The target was human nucleoredoxin-like protein 2 (NXNL2).

Target sequence: MVDILGERHLVTCKGATVEAEAALQNKVVALYFAAARCAPSRDFTPLLCDFYTALVAEARRPAPFEVVFVSADGSSQEMLDFMRELHGAWLALPFHDPYRHELRKRYNVTAIPKLVIVKQNGEVITNKGRKQIRERGLACFQDWVEAADIFQNFSV

Starting antibody Fv: VH: QVQLVQSGAEVKKPGSSVKVSCKASGDSFSSYAIHWVRQAPGQGLEWMGEIIPIFGTADYNQRFKGRVTITADESTSTAYMELSSLRSEDTAVYYCARDSEYYDYAFDIWGQGTLVTVSS VL: DIVMTQTPLSLSVTPGQPASISCRSSQSLDYSDGETYLHWYLQKPGQSPQLLIYEVSNRFSGVPDRFSGSGSGTDFTLKISRVEAEDVGVYYCMQSTEWPYTFGQGTKLEIK

Co-folded model of the target and the binder:
């Protein structure tokens, strides 16, 4: 992850800027391709929010998990409104960062919403994150963290 | 349910162009790719290219480079395939098809096909 | 381009008997994400192709359980446990691992 985002800035839904390396290091990262005007994106985003909240907020130690929203919205305002309305407290590439388009190409995203689970080096763990969350709920995260080879005690 | 309805059959002369339309029903047109596949009489299927409307980009089989243009209009939920410099070997049925995340880059919905006949 | 080769090209089957169609690719269809993007379509006489099996072995919605897919790497098989009259048509395998997407030549299934 650091290798493909490490020199970039990410943004929160409140507009704060964070360094990608500091925010994503030693975590399972989900790249979330979506847009506000896409009904399936609006349907899935709350489920992803519930999943993220359960992993990050509900344990004594938060799970090593982060979501990076890669917007296909038509304007910065649409992107921010979408994040404020339906997203969890995760991160996004800035709307004006052209790297949004490079990531779409790199991961061969042909339909949205798409949730691609990646290792720190950008290698794909699964491109079926949406399907796995719908079918298995929180149980799918254990498979992702094992595939990422991240040894971390995230509940005690 | 999404349905793909294509424009009607066309008869064209060599050297001309044809533009086939593919109209999607439903309200998710921008969120999936539309592919174009052709089938010459008595022959198999040949992928021509795709468009992903929300990204505004099209990708082509290099076999058709320079002759095929694929576009989409989100406001009308319609994709278009234009093939130029037509030859008799371009006589085929042209299909549009949907690729969505649900079926792992398979084509789950196909249009009815548009016969294009190229003859002098 | 990945070449997809189907065998047999034509198959004549007595109703109620099994059928098997082979599809071989010129290179592995295993993608870097651990998935295999090999799909099967049926084109019934006078109709558009329709999705039958996706990602090697998953039946599309409404496809009878007499249809099954298997395989890995470069070798894939579609089986019909008991052929029925409605199964007539041309069967195509397709890979969507890399551009251009490519189809096998088709296998025409007929009833004896």
């Amino acid at each position: 992850m650091v290798d493909i985002l490490g020199e970039r800035h990410l943004v929160t839904c409140k507009g704060a800027t964070v360094e990608a390396e500091a925010a994503l290091q030693n975590k399972v990262v989900a790249l979330y391709f979506a847009a506000a005007r896409c009904a399936p994106s609006r349907d899935f985003t709350p489920l992803l929010c519930d999943f993220y909240t359960a992993l990050v907020a509900e344990a004594r130690r938060p799970a090593p998990f982060e979501v990076v929203f890669v917007s296909a919205d038509g304007s910065s305002q649409e992107m921010l409104d979408f994040m404020r309305e339906l997203h969890g407290a995760w991160l996004a590439l800035p709307f004006h960062d052209p790297y949004r388009h490079e990531l779409r190409k790199r991961y061969n995203v042909t339909a949205i919403p798409k949730l691609v689970i990646v290792k720190q080096n950008g290698e794909v763990i699964t491109n079926k994150g949406r399907k796995q969350i719908r079918e298995r709920g929180l149980a799918c995260f254990q498979d992702w963290v094992e595939a990422a080879d991240i040894f971390q005690n995230f509940s005690v | 349910q999404v349905q793909l309805v294509q424009s009607g059959a066309e008869v064209k002369k060599p050297g001309s162009s044809v533009k086939v339309s593919c109209k999607a029903s439903g309200d998710s047109f921008s969120s999936y790719a539309i592919h174009w596949v052709r089938q010459a009489p008595g022959q198999g299927l040949e992928w021509m290219g795709e468009i992903i409307p929300i990204f505004g980009t099209a990708d082509y089989n290099q076999r058709f480079k320079g002759r095929v243009t694929i576009t989409a209009d989100e406001s009308t939920s319609t994709a278009y395939m234009e093939l130029s410099s037509l030859r008799s070997e371009d006589t085929a049925v042209y299909y549009c098809a949907r690729d969505s995340e649900y079926y792992d880059y398979a084509f789950d919905i196909w249009g009815q096909g548009t016969l294009v006949t190229v003859s002098s | 381009d990945i070449v997809m080769t189907q065998t047999p090209l034509s198959l004549s089957v007595t109703p109620g008997q099994p059928a098997s169609i082979s599809c071989r690719s010129s290179q592995s269809l295993d993608y870097s994400d651990g998935e295999t993007y090999l799909h099967w379509y049926l084109q019934k006489p006078g109709q558009s192709p329709q999705l039958l099996i996706y990602e090697v072995s998953n039946r599309f919605s409404g496809v009878p359980d007499r249809f099954s897919g298997s395989g890995s790497g470069t070798d894939f098989t579609l089986k019909i446990s008991r052929v029925e009259a409605e199964d007539v048509g041309v069967y195509y395998c397709m890979q969507s691992t890399e551009w251009p997407y490519t189809f096998g030549q088709g296998t025409k299934l007929e009833i004896k």

All structures and binding outcomes described here came from computation rather than experiment.

## Mutant 1

With H:I54F+H:E101Y+H:Y105N+L:E35D, predicted affinity fell. (H: and L: mark the antibody's heavy and light chains, target residues have no prefix, and each chain is numbered sequentially.) In the starting design, H:I54 in CDR-H2 lay against R37, A72 and I112, while H:Y105 in CDR-H3 touched T110 and hydrogen-bonded to the N108 backbone. H:E101 and L:E35 formed salt bridges with R130 and K128, respectively. The mutant could not be placed reliably, so no single mutation could be blamed, and the starting design remained the parent sequence.

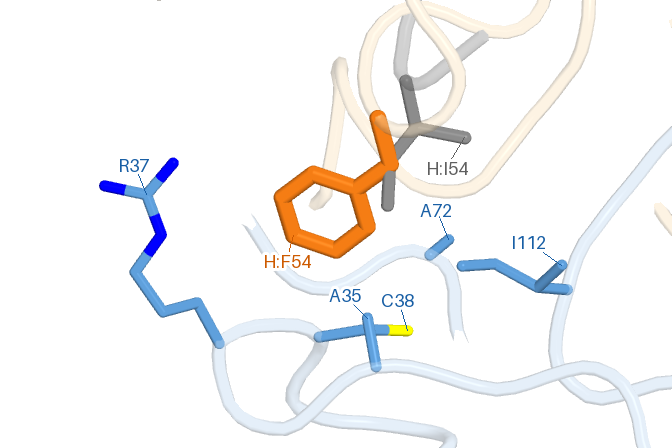
H:I54F near target A35, R37, C38, A72 and I112, with the old side chain gray, the new one orange and target residues blue. Only one of the repeated predictions is pictured each time, with dashes for its possible hydrogen bonds; a bond that most other predictions lack is treated as absent in the text.

## Mutant 2

H:D27Y+H:S28T+H:F55Y+L:D30L made the modelled interaction far stronger and gave the new parent sequence. In CDR-H1, H:T28, larger by a methyl group, touched C38 as well as P40. H:Y55 kept the old ring's contacts with A72 and R104 and added I112. Nearby, H:Y32 met A111 and H:I54 met C38, although L:E35 lost its salt bridge to K128. Fuller packing may have helped, as may removing the aspartates, though neither of those positions held a lasting contact.

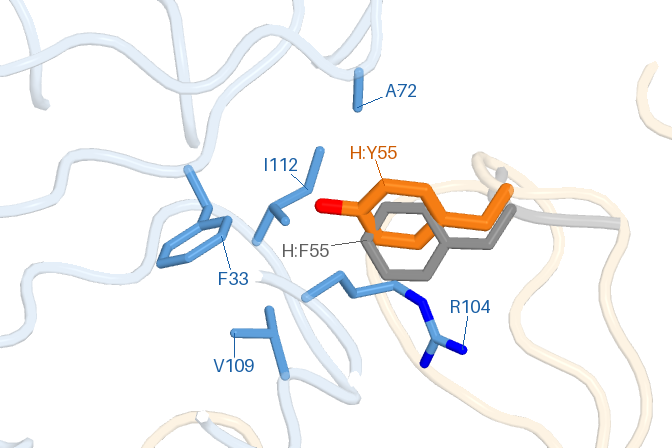
H:F55Y beside target A72, R104 and I112.

## Mutant 3

H:S31F+H:A33I+H:E101W was far inferior by the score and was discarded. In the parent sequence, H:S31 and H:A33 made backbone-to-backbone hydrogen bonds with I112 and T110, and H:E101 paired with R130. Backbone pairing needs a close approach, which bulky side chains could have hindered, but the mutant gave no dependable structure in which to check this.

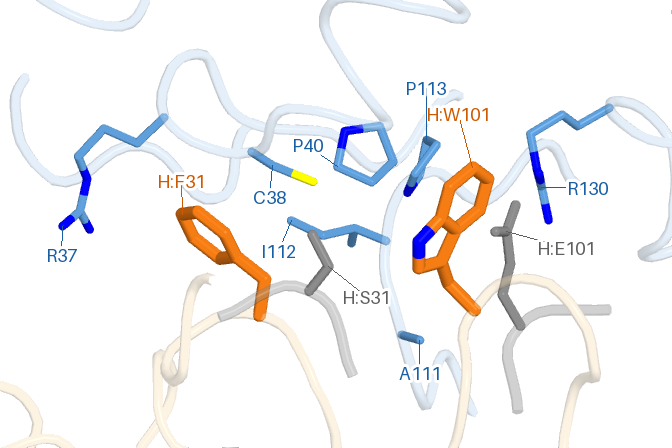
H:S31F+H:E101W with target C38, P40, I112 and R130.

## Mutant 4

H:Y55F+H:Y105W+L:T97I left predicted affinity about level, and the parent sequence stood. H:F55 kept the same neighbours without the hydroxyl. H:W105 preserved the tyrosine's contacts with N108 and T110 but not its hydrogen bond to K114, while neither L:T97 nor L:I97 engaged the target. New polar links from H:T57 and H:D59 to R104 perhaps offset that loss and the loss of the L:Y37 bond to N127.

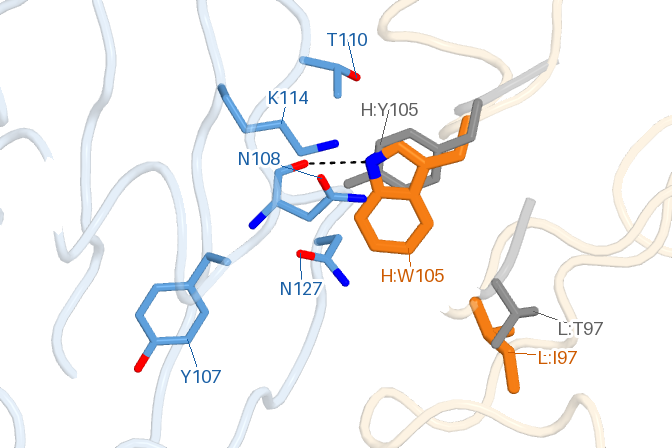
H:Y105W+L:T97I with target N108, T110, K114 and N127.

## Mutant 5

Predicted affinity fell sharply with H:Y27G+H:Y55F, which was not kept. H:Y55 had rested on A72, R104 and I112, whereas H:Y27 had no stable partner. Glycine can loosen a loop, but with no trustworthy model of the mutant complex, the contacts left the drop unexplained.

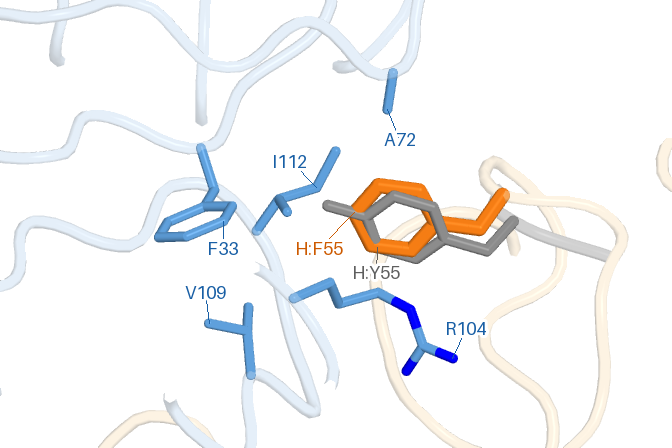
H:Y55F near target F33, A72, R104 and I112.

## Mutant 6

H:S30D+H:Y55F+H:Y105W was roughly equivalent by the score, so the parent sequence was retained. H:S30 had only grazed C38, whereas the negative H:D30 formed a salt bridge with R37. H:F55 packed as the tyrosine had, and H:W105 exchanged the K114 hydrogen bond for contact with N127. H:T57 and H:D59 again engaged R104, but H:T28 left C38 and L:Y37 released N127. The gains and losses apparently cancelled.

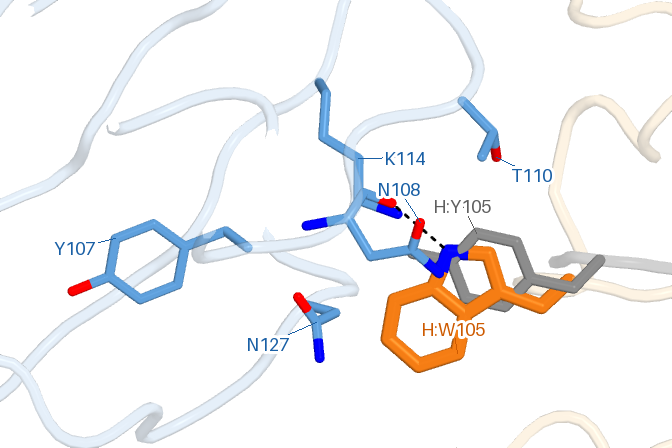
H:Y105W among target N108, T110, K114 and N127.

## Mutant 7

H:Y27G+H:Y55F+H:Y103G+L:E98D raised predicted affinity slightly and became the parent sequence. H:Y103 had made no lasting contact, but now the backbones of H:G103 and H:Y102 hydrogen-bonded to K114, and that of H:E101 to R130. Glycine plausibly let CDR-H3 settle closer to the target. H:F55 touched V109 in place of I112, while H:G27 and L:D98 stayed out of contact. The mutations of mutant 5 were both present, so their effect evidently depended on context.

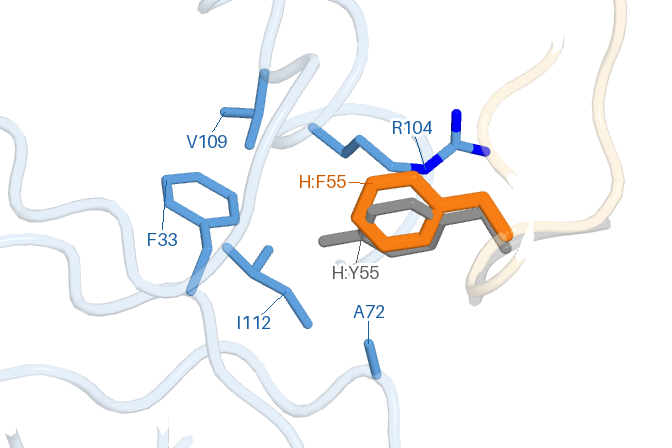
H:Y55F with target A72, R104, V109 and I112.

## Mutant 8

The modelled interaction became much weaker with H:Y102E+H:G103S+L:D98E, and the mutant was dropped. H:Y102 had lain against R130 and K131, but neither H:E102 nor H:S103 held the target, and the backbone bonds to K114 disappeared. L:E98, like the aspartate, had no partner. New salt bridges from H:D59 to R104 and K105 seemingly could not make up for this stretch of CDR-H3 disengaging.

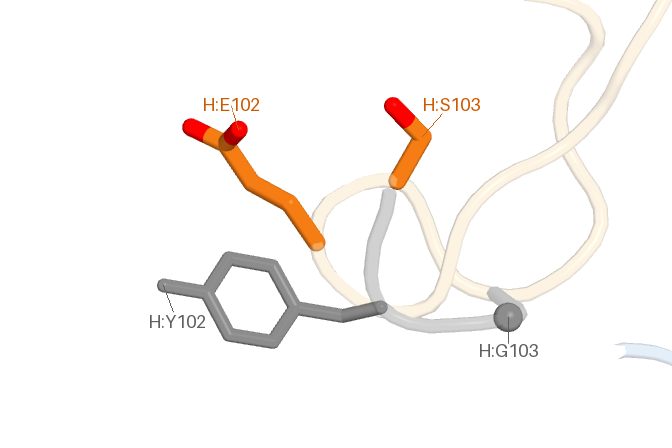
H:Y102E+H:G103S, with the old binder laid onto the new pose and no target residue near enough to draw.

## Mutant 9

H:I54Y+L:D98E lowered predicted affinity steeply and was set aside. H:I54 had fitted among A35, R37, C38 and I112. Tyrosine added hydrogen bonds to the R37 and C38 backbones but lost A35, and the packing of H:S31 on I112 and H:Y32 on A111 vanished. Since L:E98 remained out of contact, the likelier cause was an aromatic ring too large for the site, disturbing neighbouring CDR-H1.

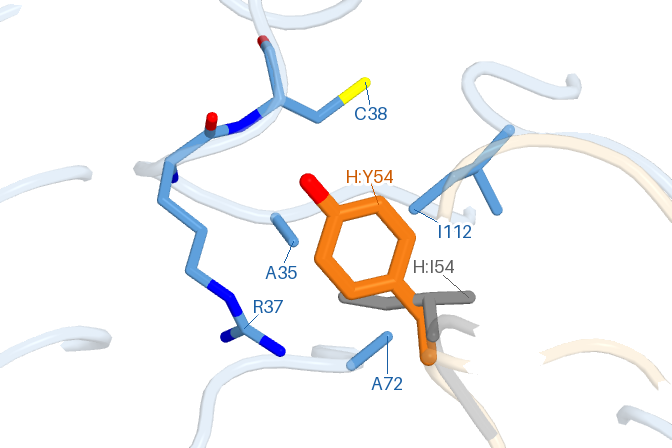
H:I54Y among target A35, R37, C38 and I112.

## Mutant 10

H:G103D+L:Y37H proved inferior by the score and was not carried forward. In place of glycine's backbone bond to K114, H:D103 made a salt bridge with that lysine and backbone bonds to N127 and K128. However, H:Y102 shifted from K114, R130 and K131 to K128, and the shorter L:H37 lost the tyrosine's hydrogen bond to N127. Either change might have outweighed the new charge pair.

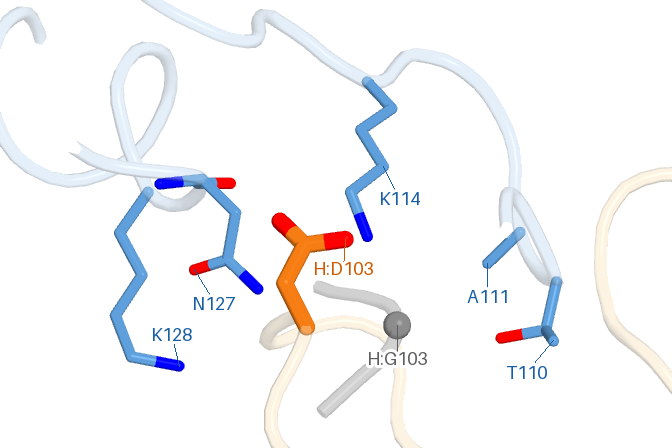
H:G103D beside target K114, N127 and K128.

## Mutant 11

After H:S31V+H:E101Y+H:Y102D, the modelled interaction was far weaker, leaving the parent sequence in place. H:V31 kept the backbone bond to I112 and also touched C38. H:Y101 met P40 and R130, while the R130 salt bridge passed to H:D102, which lacked the former contacts with K114 and K131. H:T28 lost P40, and H:I54 lost A35 and C38, suggesting that the new contacts came at the expense of existing packing.

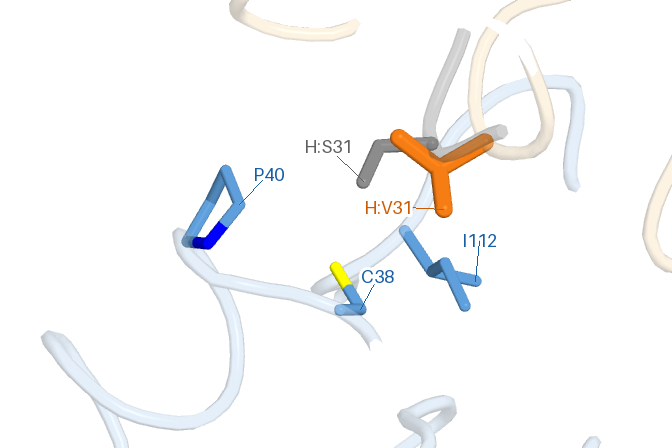
H:S31V next to target C38, P40 and I112.

## Mutant 12

H:Y102E+H:Y105W+L:D98E was slightly superior by the score and was adopted as the parent sequence. The broader ring of H:W105 retained N108 and T110 and reached N127. Elsewhere, H:I54 gained A72, H:F55 gained F33, and H:D59 paired with R104. H:E102 again gave up the tyrosine's contacts, and L:E98 made none. Mutant 8 differed only in having H:S103 and H:Y105, so H:G103, H:W105 or both presumably made that sacrifice tolerable.

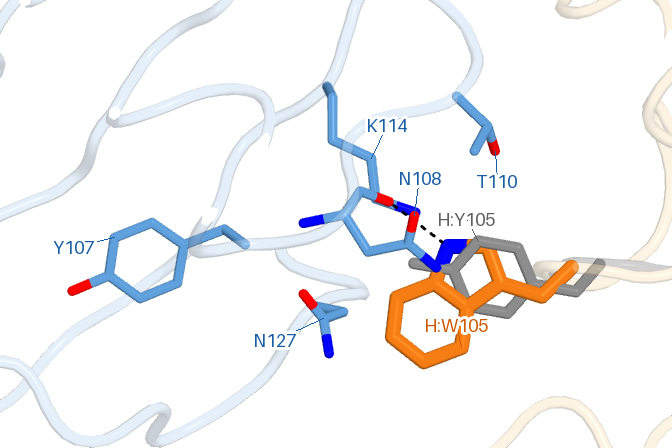
H:Y105W beside target Y107, N108, T110 and N127.

## Mutant 13

H:G103S+L:W99Y weakened the modelled interaction and was rejected. In CDR-L3, L:W99 had spanned K105 and N108 and hydrogen-bonded to the latter. The smaller tyrosine kept only the packing against N108, and L:Y101 also lost its bond to that residue. Neither H:G103 nor H:S103 held the target here, which pointed toward the lost tryptophan, although serine could have altered the loop's shape.

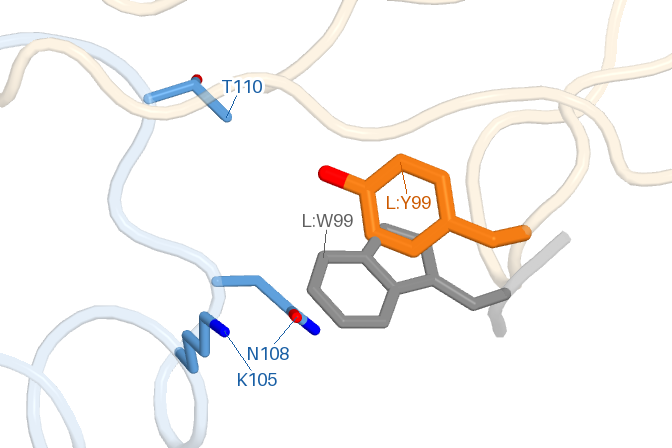
L:W99Y with target K105, N108 and T110.

## Mutant 14

Predicted affinity fell slightly with H:E101G+H:G103S, so the parent sequence stayed. Neither replaced residue had a persistent contact. H:G101 brushed A111, H:S103 lay against N127 and K128 and bonded to the N127 backbone, and H:E102 paired with R130. These gains may have been outweighed by the loss of the H:D104 salt bridge to K128 and of the H:F55 contact with F33.

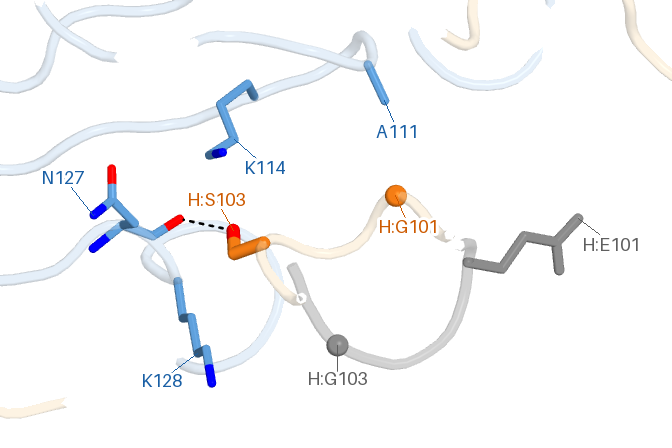
H:E101G+H:G103S near target A111, K114, N127 and K128, with the old binder laid onto the new pose.

## Mutant 15

With H:I52L+H:F55W, predicted affinity rose, and both mutations entered the parent sequence. H:L52 touched R104 and T110, as isoleucine had. H:W55 gave up I112 but kept F33, A72 and R104, extended to V70, S71 and R100, and hydrogen-bonded to H101. The H:T57 backbone also bonded to R104. Tryptophan offers a wider face than phenylalanine and an NH donor, making it the likelier contributor, though it was not tested alone.

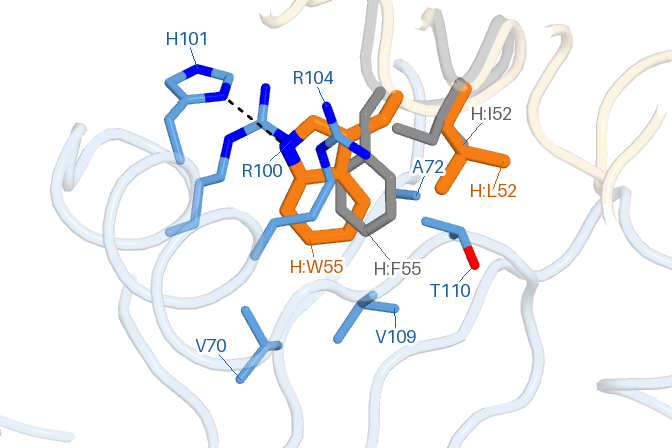
H:I52L+H:F55W among target V70, A72, R100, H101, R104 and T110.

## Mutant 16

H:G27Y+H:L52I+H:W55F was inferior by the score and was not retained. H:F55 reached only A72, R104 and I112, and could not hydrogen-bond to H101. H:I52 kept T110 but lost R104, which also parted from H:E50 and the H:T57 backbone. H:Y27 found no partner, and renewed packing of H:T28 on C38 and P40 apparently did not compensate. The reversal supported the value of H:L52 and H:W55 together.

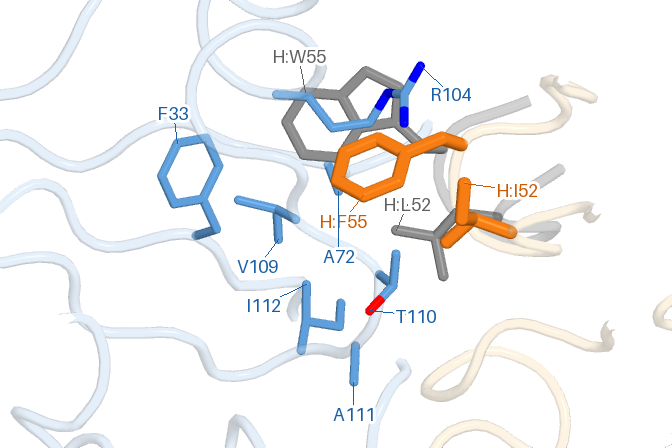
H:L52I+H:W55F with target A72, R104, T110 and I112.

## What the predictions favored

Mutant 15 was the best design, far superior to the start by the score and with a confidently modelled interface. It carried H:D27G+H:S28T+H:I52L+H:F55W+H:Y102E+H:Y103G+H:Y105W+L:D30L.

Final sequence: VH: QVQLVQSGAEVKKPGSSVKVSCKASGGTFSSYAIHWVRQAPGQGLEWMGEILPIWGTADYNQRFKGRVTITADESTSTAYMELSSLRSEDTAVYYCARDSEEGDWAFDIWGQGTLVTVSS VL: DIVMTQTPLSLSVTPGQPASISCRSSQSLLYSDGETYLHWYLQKPGQSPQLLIYEVSNRFSGVPDRFSGSGSGTDFTLKISRVEAEDVGVYYCMQSTEWPYTFGQGTKLEIK

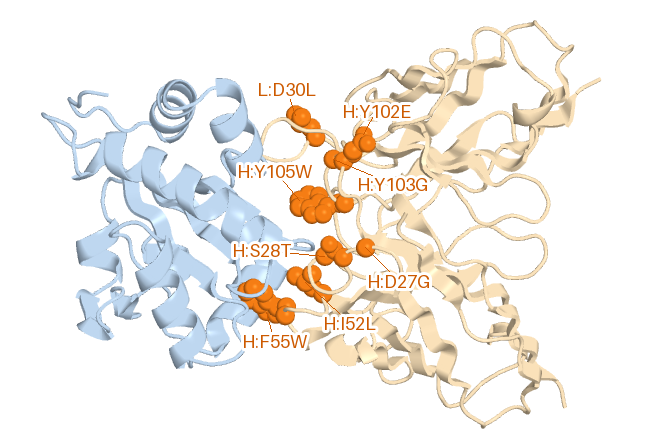
The final complex, with the target pale blue, the binder pale orange and side chains that differ from the start as orange spheres.

Against NXNL2, the predictions favored small residues, H:S31 and H:A33, where the antibody backbone paired with I112 and T110, supported by H:D99 bonding to T110. In CDR-H2 they favored aliphatic H:L52 and H:I54 beside a large, hydrogen-bonding H:W55 reaching F33, V70 and H101. Aromatic H:W105 and L:W99 held N108, although tyrosine served comparably at the heavy-chain site. Acidic side chains met the target's positive charges: H:E50 and H:D59 at R104, H:E74 at R37, H:D104 at K114 and K128, and L:E55 at K128.

The predictions disfavored mutants that enlarged H:S31 or H:A33, put an aromatic ring in place of H:I54, shrank H:W55, L:W99 or L:Y37, or replaced H:E101 or the flexible H:G103. Each change came with others, so these remained inferences. Overall, the predictions favored preserving close packing and backbone pairing over adding a hydrogen bond or salt bridge that displaced neighbouring contacts.